The target is a bacterial globin.

Target sequence: MQFNITKGVFEERPAVKTPNKRFLEVVGEEGMRNLISAHYDILVESEIKELFPPKGPALEMAKKHSADFFIQICGGPKYFNESRGAPMMFVRHQPFRITPEAREVWLKSYIPILEKIEIEEELMISFWNYLDIFSIWMINTPSEN

Starting minibinder sequence: NDDEDEDAFEFLVAVFEMRLGISVDEKKLKKYLKEKYGYSKETIYKLSNEDMLEIIEFIEENQ

This is the structural model for those sequences.
């Protein structure tokens, strides 16, 4: 399977299609949590590690929130909705710069993980396409130069 | 239609929660969007980067 990356351009936000719900049925909730955890473990050692919490409780919370989100968007239980209503006021101390280049690192970090999953190609394509488009929406900074 | 508008909104919430690392008050954000931008899939997909920064400021001030 080829993991195609759509060109990410600052200020372009193409329409999003949710993943095929059978992706979660095959991978399972534990499989999804393992997949997301492995992705974060790669990210915190990558060129964009500054965008993520360091190892510890904050990283584990980020893994949980992200896994809850992907489980829900793939048609699973609504854990993400249940957890996001908790009253917690944070003052951001540092701006996060998410460039098209940072998005490519984020996307490419999934590839070695997804290549090891045995699943119908159509289901993997639906999940990958969601990651591809979802990550374009996270871009908030133009390319560096 | 209303289902597509809600799907786009939930996606937008997820983007902000992932970027900011905080929970978003959906009721407050939905009201803000309706009052300032309009509440539709088309409006959400056409938000400019300046719009996104204004929404981020709103989220941070009202959480």
């Amino acid at each position: 399977m080829q993991f195609n990356i759509t060109k990410g351009v600052f200020e372009e936000r193409p329409a999003v299609k949710t993943p095929n719900k059978r992706f979660l049925e095959v991978v399972g909730e534990e499989g999804m949590r393992n997949l997301i955890s492995a992705h974060y473990d790669i990210l915190v050692e990558s060129e964009i590690k500054e965008l993520f919490p360091p190892k510890g409780p904050a990283l584990e919370m980020a893994k949980k929130h992200s896994a809850d989100f992907f489980i829900q968007i793939c048609g699973g239980p609504k854990y993400f909705n249940e957890s996001r209503g908790a009253p917690m006021m944070f003052v951001r101390h540092q701006p996060f710069r998410i460039t098209p280049e940072a998005r490519e690192v984020w996307l490419k970090s999934y590839i070695p993980i997804l290549e090891k999953i045995e699943i119908e190609e159509e289901l993997m394509i639906s999940f990958w396409n969601y990651l591809d488009i979802f990550s374009i929406w996270m871009i908030n900074t133009p390319s560096e130069n | 239609n209303d289902d597509e508008d809600e799907d786009a909104f939930e996606f937008l919430v997820a983007v902000f929660e992932m970027r900011l690392g905080i929970s978003v008050d959906e009721k407050k954000l939905k009201k803000y969007l309706k009052e300032k931008y309009g509440y539709s899939k088309e409006t959400i997909y056409k938000l400019s980067n300046e719009d996104m920064l204004e929404i981020i400021e709103f989220i941070e001030e009202n959480q």

All structures and outcomes below are computed predictions, and none has been tested experimentally.

Trial 1 makes D7E in helix 1 of the binder, and predicted affinity is essentially unchanged. The side chain lengthens but keeps its charge, and neither design settles reliably on the target. The starting design remains the incumbent.

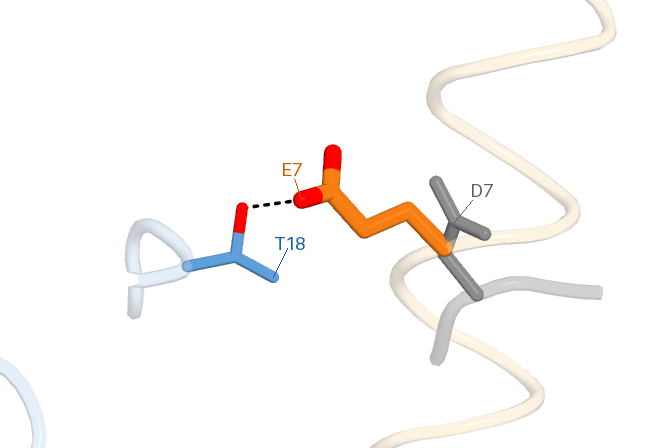
D7E is shown near target T18, with the old side chain in gray, the new one in orange and target residues in blue. In every panel, a dashed line is a polar contact in that particular model; the text goes by what most predictions agree on, which may be fewer bonds.

Trial 2 combines F11I in helix 1 with V24D in the following loop. Predicted binding is weaker, and the pair is dropped. With the binder's placement still uncertain, contacts cannot explain the loss, and neither substitution can be singled out.

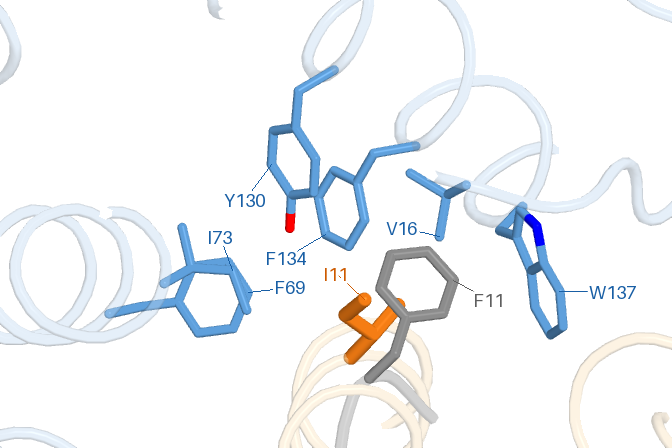
F11I is shown with target V16, F69, Y130, F134 and W137.

In trial 3, L47K leaves predicted affinity about level. Exchanging a hydrophobic loop residue for a charged one yields no dependable binding mode, so the incumbent stays.

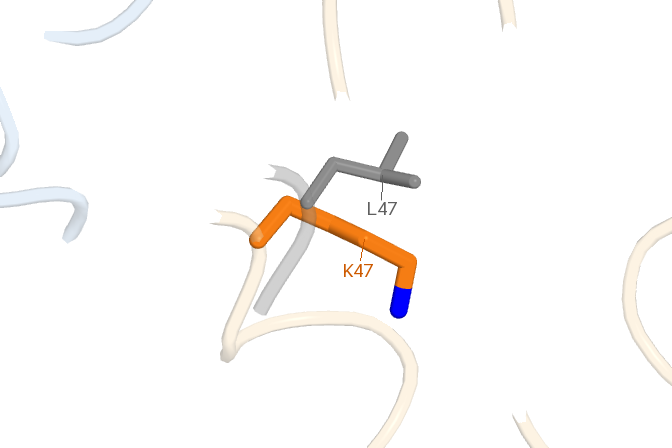
L47K is shown with no target residue close enough to draw.

Trial 4 introduces I56D and E60L in helix 4, and predicted affinity rises sharply. The binder now takes a defined position, with its D56 against target P95 and its L60 along the target loop from R92 to P95. Leucine plausibly suits the proline ring and neighboring nonpolar atoms better than glutamate does, although the two substitutions are not tested separately. This design becomes the incumbent.

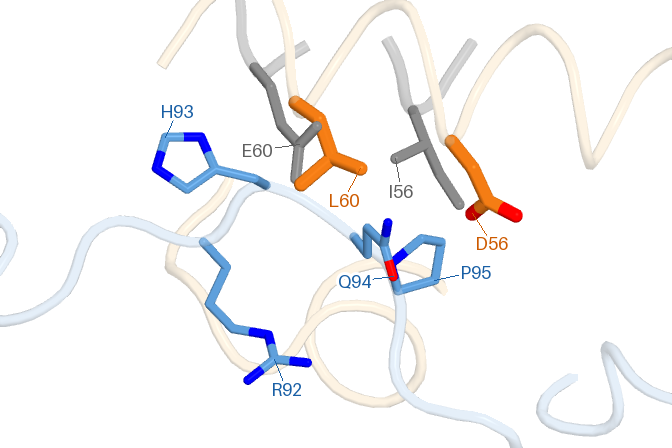
I56D and E60L are shown with target R92, H93, Q94 and P95.

Trial 5 makes F11Y, and predicted binding is much weaker. In the incumbent, binder F11 rests in a hydrophobic patch formed by target V16, Y130, F134 and W137. With tyrosine, the defined binding mode disappears, suggesting that the patch cannot accommodate the added hydroxyl. The substitution is discarded.

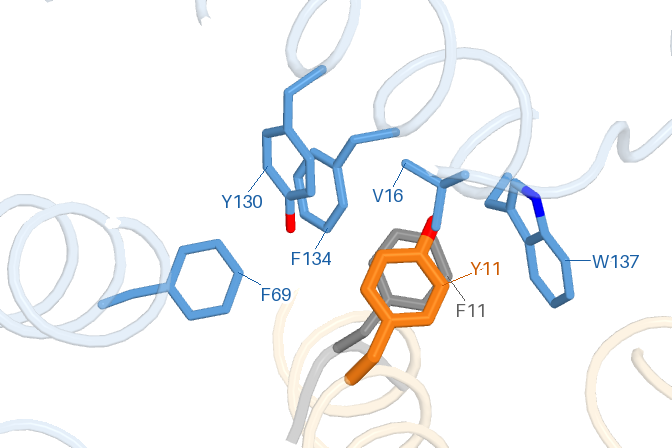
F11Y is shown with target V16, F69, Y130, F134 and W137.

Trial 6 pairs F11Y with Y45R in helix 3; predicted affinity falls steeply, and neither is kept. Binder Y45 ordinarily lies against target A15, V16 and W137, but this variant has no reliable placement. Because F11Y alone has the same effect, the arginine's contribution is unknown.

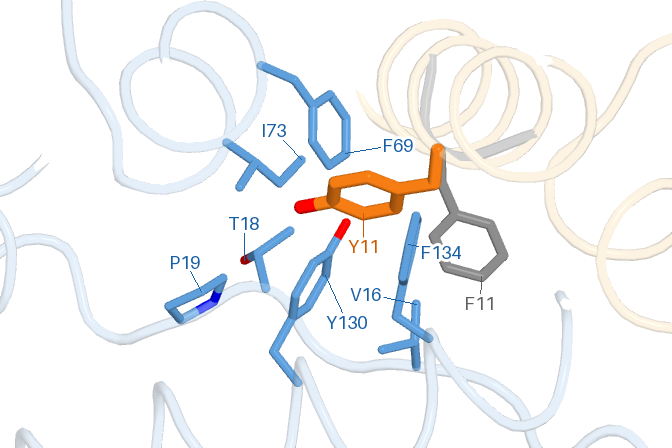
F11Y is shown with target V16, F69, Y130 and F134, with the variant laid onto the earlier design's pose.

With R19Y in helix 1 and M52L in helix 4, trial 7 gives weaker predicted binding. Binder R19 makes a backbone-to-backbone hydrogen bond with target F96, donates hydrogen bonds to the backbone of target W137 and I139, and touches M138 and N140. Tyrosine instead lies against target W106 and M138, without those bonds. At binder position 52, leucine keeps target R13 but trades W137 for N140, and the whole binder shifts. The lost hydrogen bonds are a likely cost, though either substitution could contribute. Both are dropped.

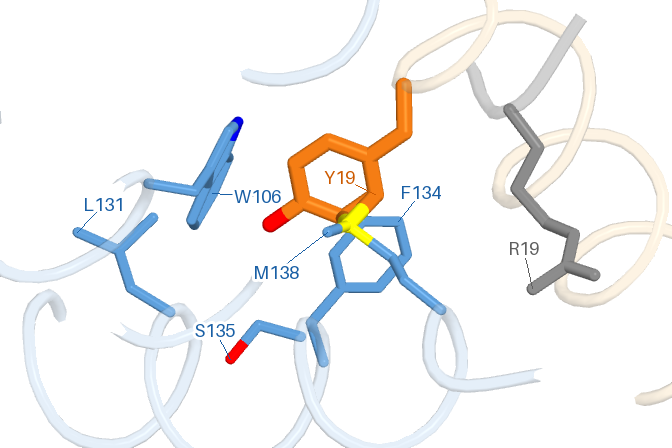
R19Y is shown with target W106, F134 and M138, with the old binder laid onto the new pose.

Trial 8 places G21I in the loop after helix 1, and predicted affinity falls by a wide margin. Glycine only grazes target R92 and F96, whereas isoleucine presses against both. However, binder R19 loses its backbone bond to target F96, and binder L12 and A14 lose target W137 and F134, respectively. The added bulk appears to disturb helix 1 despite some new contacts, so glycine stays.

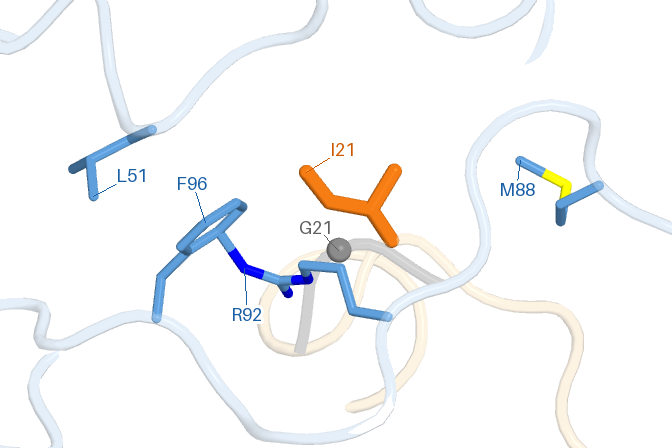
G21I is shown with target L51, M88, R92 and F96.

Predicted binding is weaker with M18H, the helix 1 substitution of trial 9. Histidine still touches target F134 and M138, as methionine does, but binder L12, Y45 and M52 lose target W137, A15 and R13, respectively. A rigid, polar ring probably fits this hydrophobic site less well than a flexible methionine. The incumbent stands.

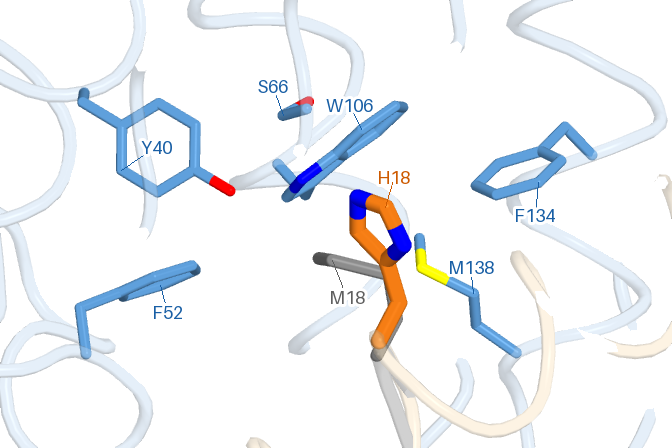
M18H is shown with target Y40, F52, W106, F134 and M138.

Trial 10 makes G21F, which greatly weakens predicted binding. Phenylalanine reaches target P53, A62 and M88 instead of R92 and F96, while binder F11, V13 and A14 lose target Y130, F80 and F134, respectively. As with isoleucine, new loop contacts come with losses along helix 1, suggesting that this position needs glycine's small size or backbone freedom. The substitution is discarded.

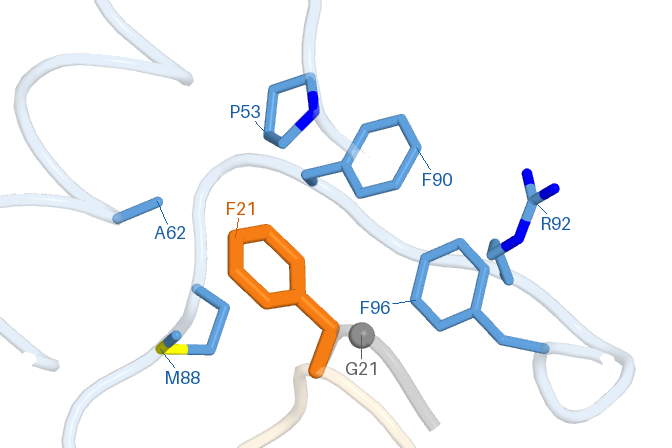
G21F is shown with target P53, A62, M88, R92 and F96.

In trial 11, the loop substitution I22D raises predicted affinity. Isoleucine lies against target R92, whereas aspartate only brushes target M89 and F90. Binder Y45 also loses target A15, and binder S48 and M52 lose target R13, so the contacts do not explain the gain. Aspartate may suit an exposed loop near an arginine, but no salt bridge is seen. I22D joins I56D and E60L in the new incumbent.

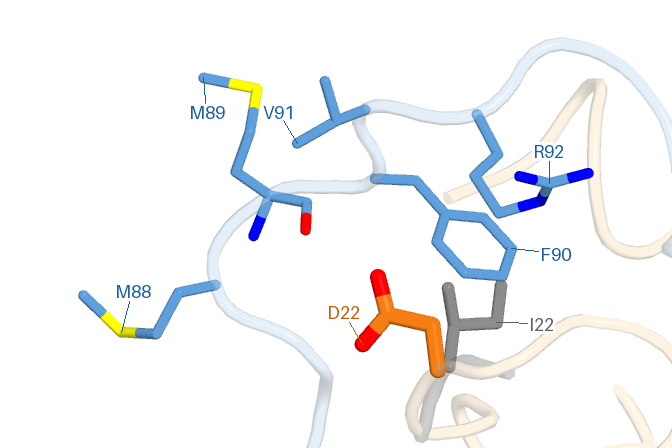
I22D is shown with target M89, F90 and R92.

Trial 12 combines D7E with the loop substitution S23A, and predicted affinity drops markedly. Binder position 7, previously without a stable contact, reaches target T18 and I73. The light contacts of binder position 23 move from target R84 and P87 to H65, G85 and A86, and binder E10 gains hydrogen bonds to target Q72 and N81. These changes do not account for the decline. Neither substitution is retained.

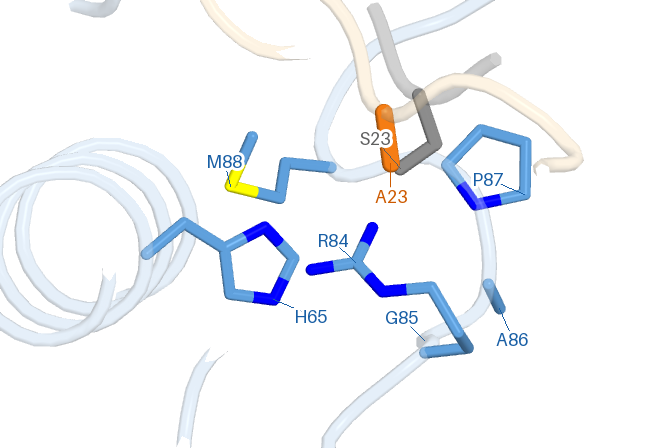
S23A is shown with target H65, R84, G85, A86 and P87.

Trial 13 makes Y45N, and predicted binding becomes far weaker. Tyrosine rests on target V16, while the shorter asparagine only skims target R13, P14 and A15. The binder shifts and gains some contacts, but its V13 and A14 leave target F80 and F134, and its E17 loses a hydrogen bond to target H65. The ring may help hold the binder in register, and it is kept.

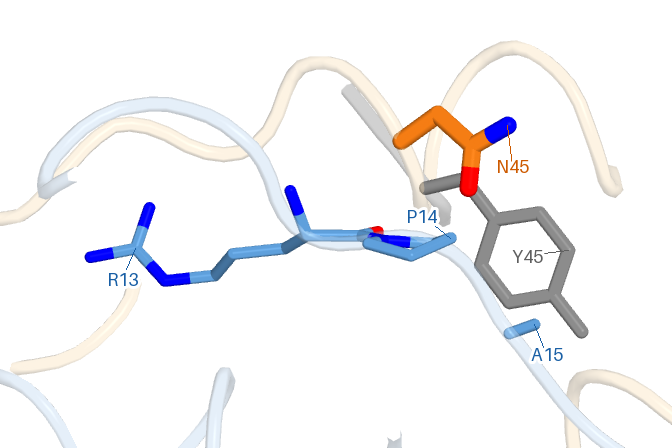
Y45N is shown with target R13, P14 and A15, with the old binder laid onto the new pose.

D3E, at the start of helix 1, produces a large fall in predicted affinity in trial 14. Neither side chain touches the target consistently, and the only contact lost is between binder D56 and target P95. This hardly explains so large an effect. The incumbent keeps its aspartate.

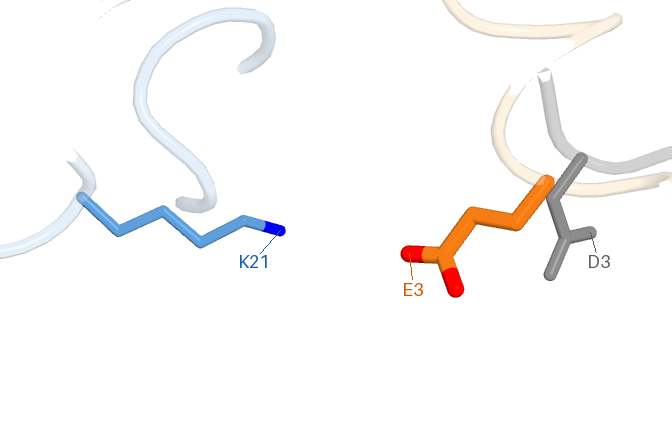
D3E is shown with target K21.

Trial 15 tests S23A alone, and predicted binding is much weaker. Alanine touches target M88 in place of serine's glancing contacts with R84 and P87, and binder S48 regains its backbone hydrogen bond to target R13. This substitution could thus account for the outcome of trial 12. The contacts offer no clear cause, though the hydroxyl may support the binder's loop. Serine stays.

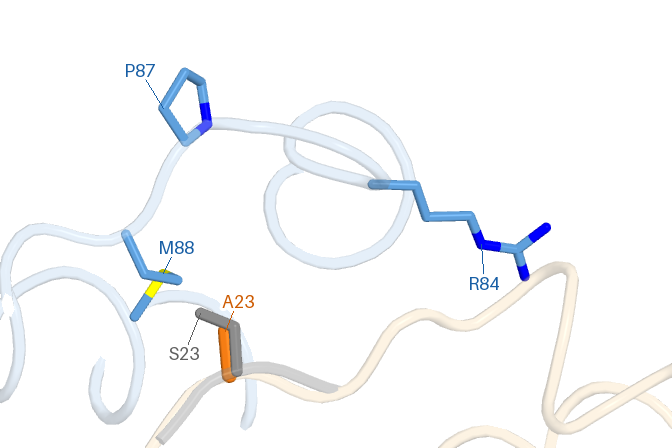
S23A is shown with target R84, P87 and M88.

In trial 16, Y45Q lowers predicted affinity substantially and is set aside. Glutamine touches target A15 rather than V16, while binder D7 gains target T18 and binder E10 hydrogen-bonds to target Q72. Since both amides lose V16, a broad, mostly nonpolar side chain seems to matter here.

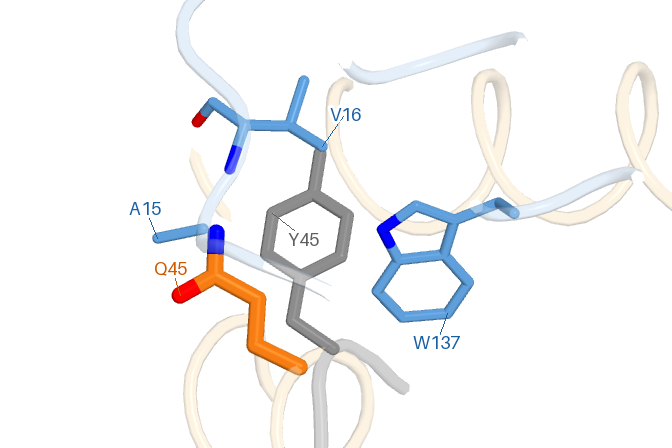
Y45Q is shown with target A15, V16 and W137.

Trial 17 joins D7E with Y45N, and predicted affinity falls a long way. Binder E7 just reaches target K17, and binder N45 gives up target V16 for faint contacts with R13 and A15. The binder shifts and loses the same helix 1 contacts as in trial 13, which points to Y45N as the main cause. The incumbent is unchanged.

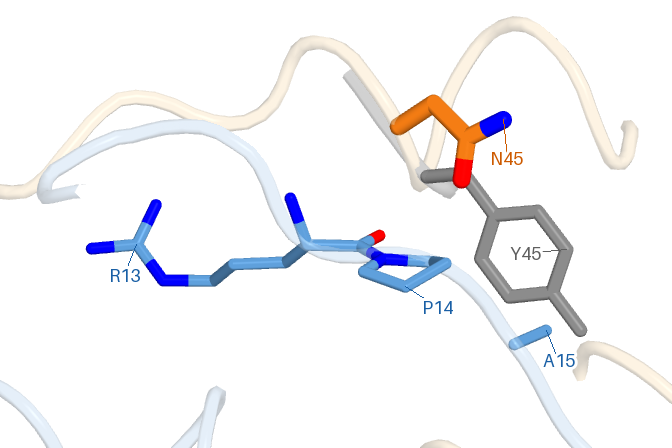
Y45N is shown with target R13, P14 and A15, with the old binder laid onto the new pose.

Trial 18 makes F11L, and predicted binding is about as strong as before. Leucine keeps target V16, F134 and W137 and exchanges Y130 for A15. As the binder shifts, its M18 moves from target F52 to F69 and F70, and its E17 trades the bond to target H65 for contact with F80. The patch apparently accepts a nonaromatic hydrophobic residue, but with no gain, the incumbent keeps F11.

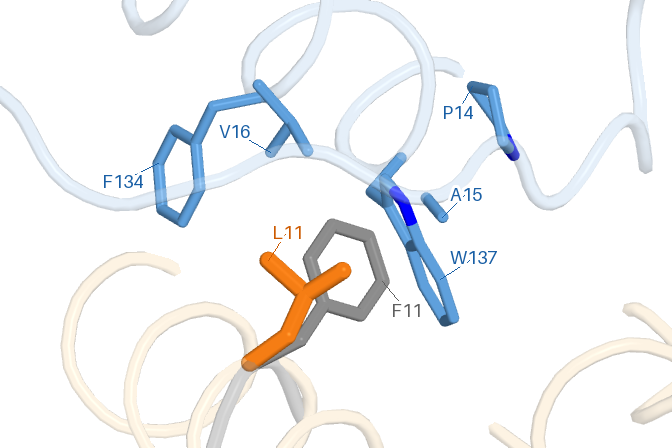
F11L is shown with target A15, V16, F134 and W137, with the old binder laid onto the new pose.

The best design overall is that of trial 11, carrying I22D, I56D and E60L. Its predicted binding is far stronger than that of the starting design, and its interface is modelled with confidence.

Final sequence: NDDEDEDAFEFLVAVFEMRLGDSVDEKKLKKYLKEKYGYSKETIYKLSNEDMLEIDEFILENQ

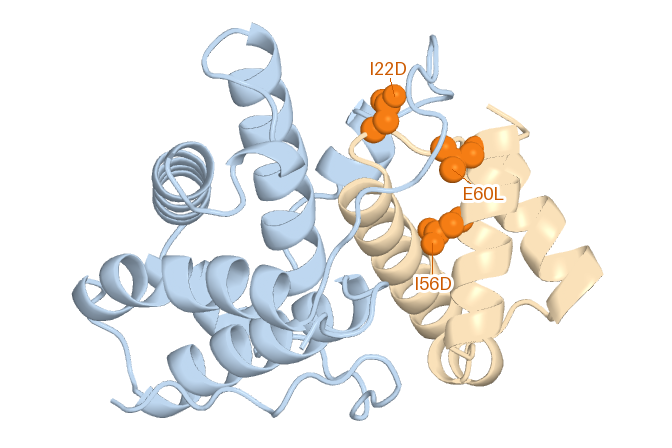
The final complex is shown with the target in pale blue, the binder in pale orange and the side chains that differ from the start as orange spheres.

For this target, the predictions favor a hydrophobic face on helix 1, with binder F11, L12, A14, V15 and M18 covering the surface around target F134, W137 and M138, and binder E10 and V13 against target F80. Position 11 takes phenylalanine or leucine, and position 18 prefers methionine to histidine. Hydrogen bonds border this core: binder R19 engages the backbone of target F96, W137 and I139, binder E17 reaches target H65, and the backbone of binder L20 meets target R92. Binder L47 and N49 add bonds to target R13, although these residues' roles are not tested in this binding mode.

Beyond helix 1, the predictions favor binder Y45 against target V16, the D56 and L60 pair against the target loop around P95, and glycine, aspartate and serine at binder positions 21 to 23. They disfavor a hydroxyl on the ring at position 11, bulk at 21, amides at 45, and replacing R19 and M52 together with tyrosine and leucine. Additional contacts alone do not ensure higher predicted affinity, and even conservative substitutions such as D3E and S23A can lower it greatly.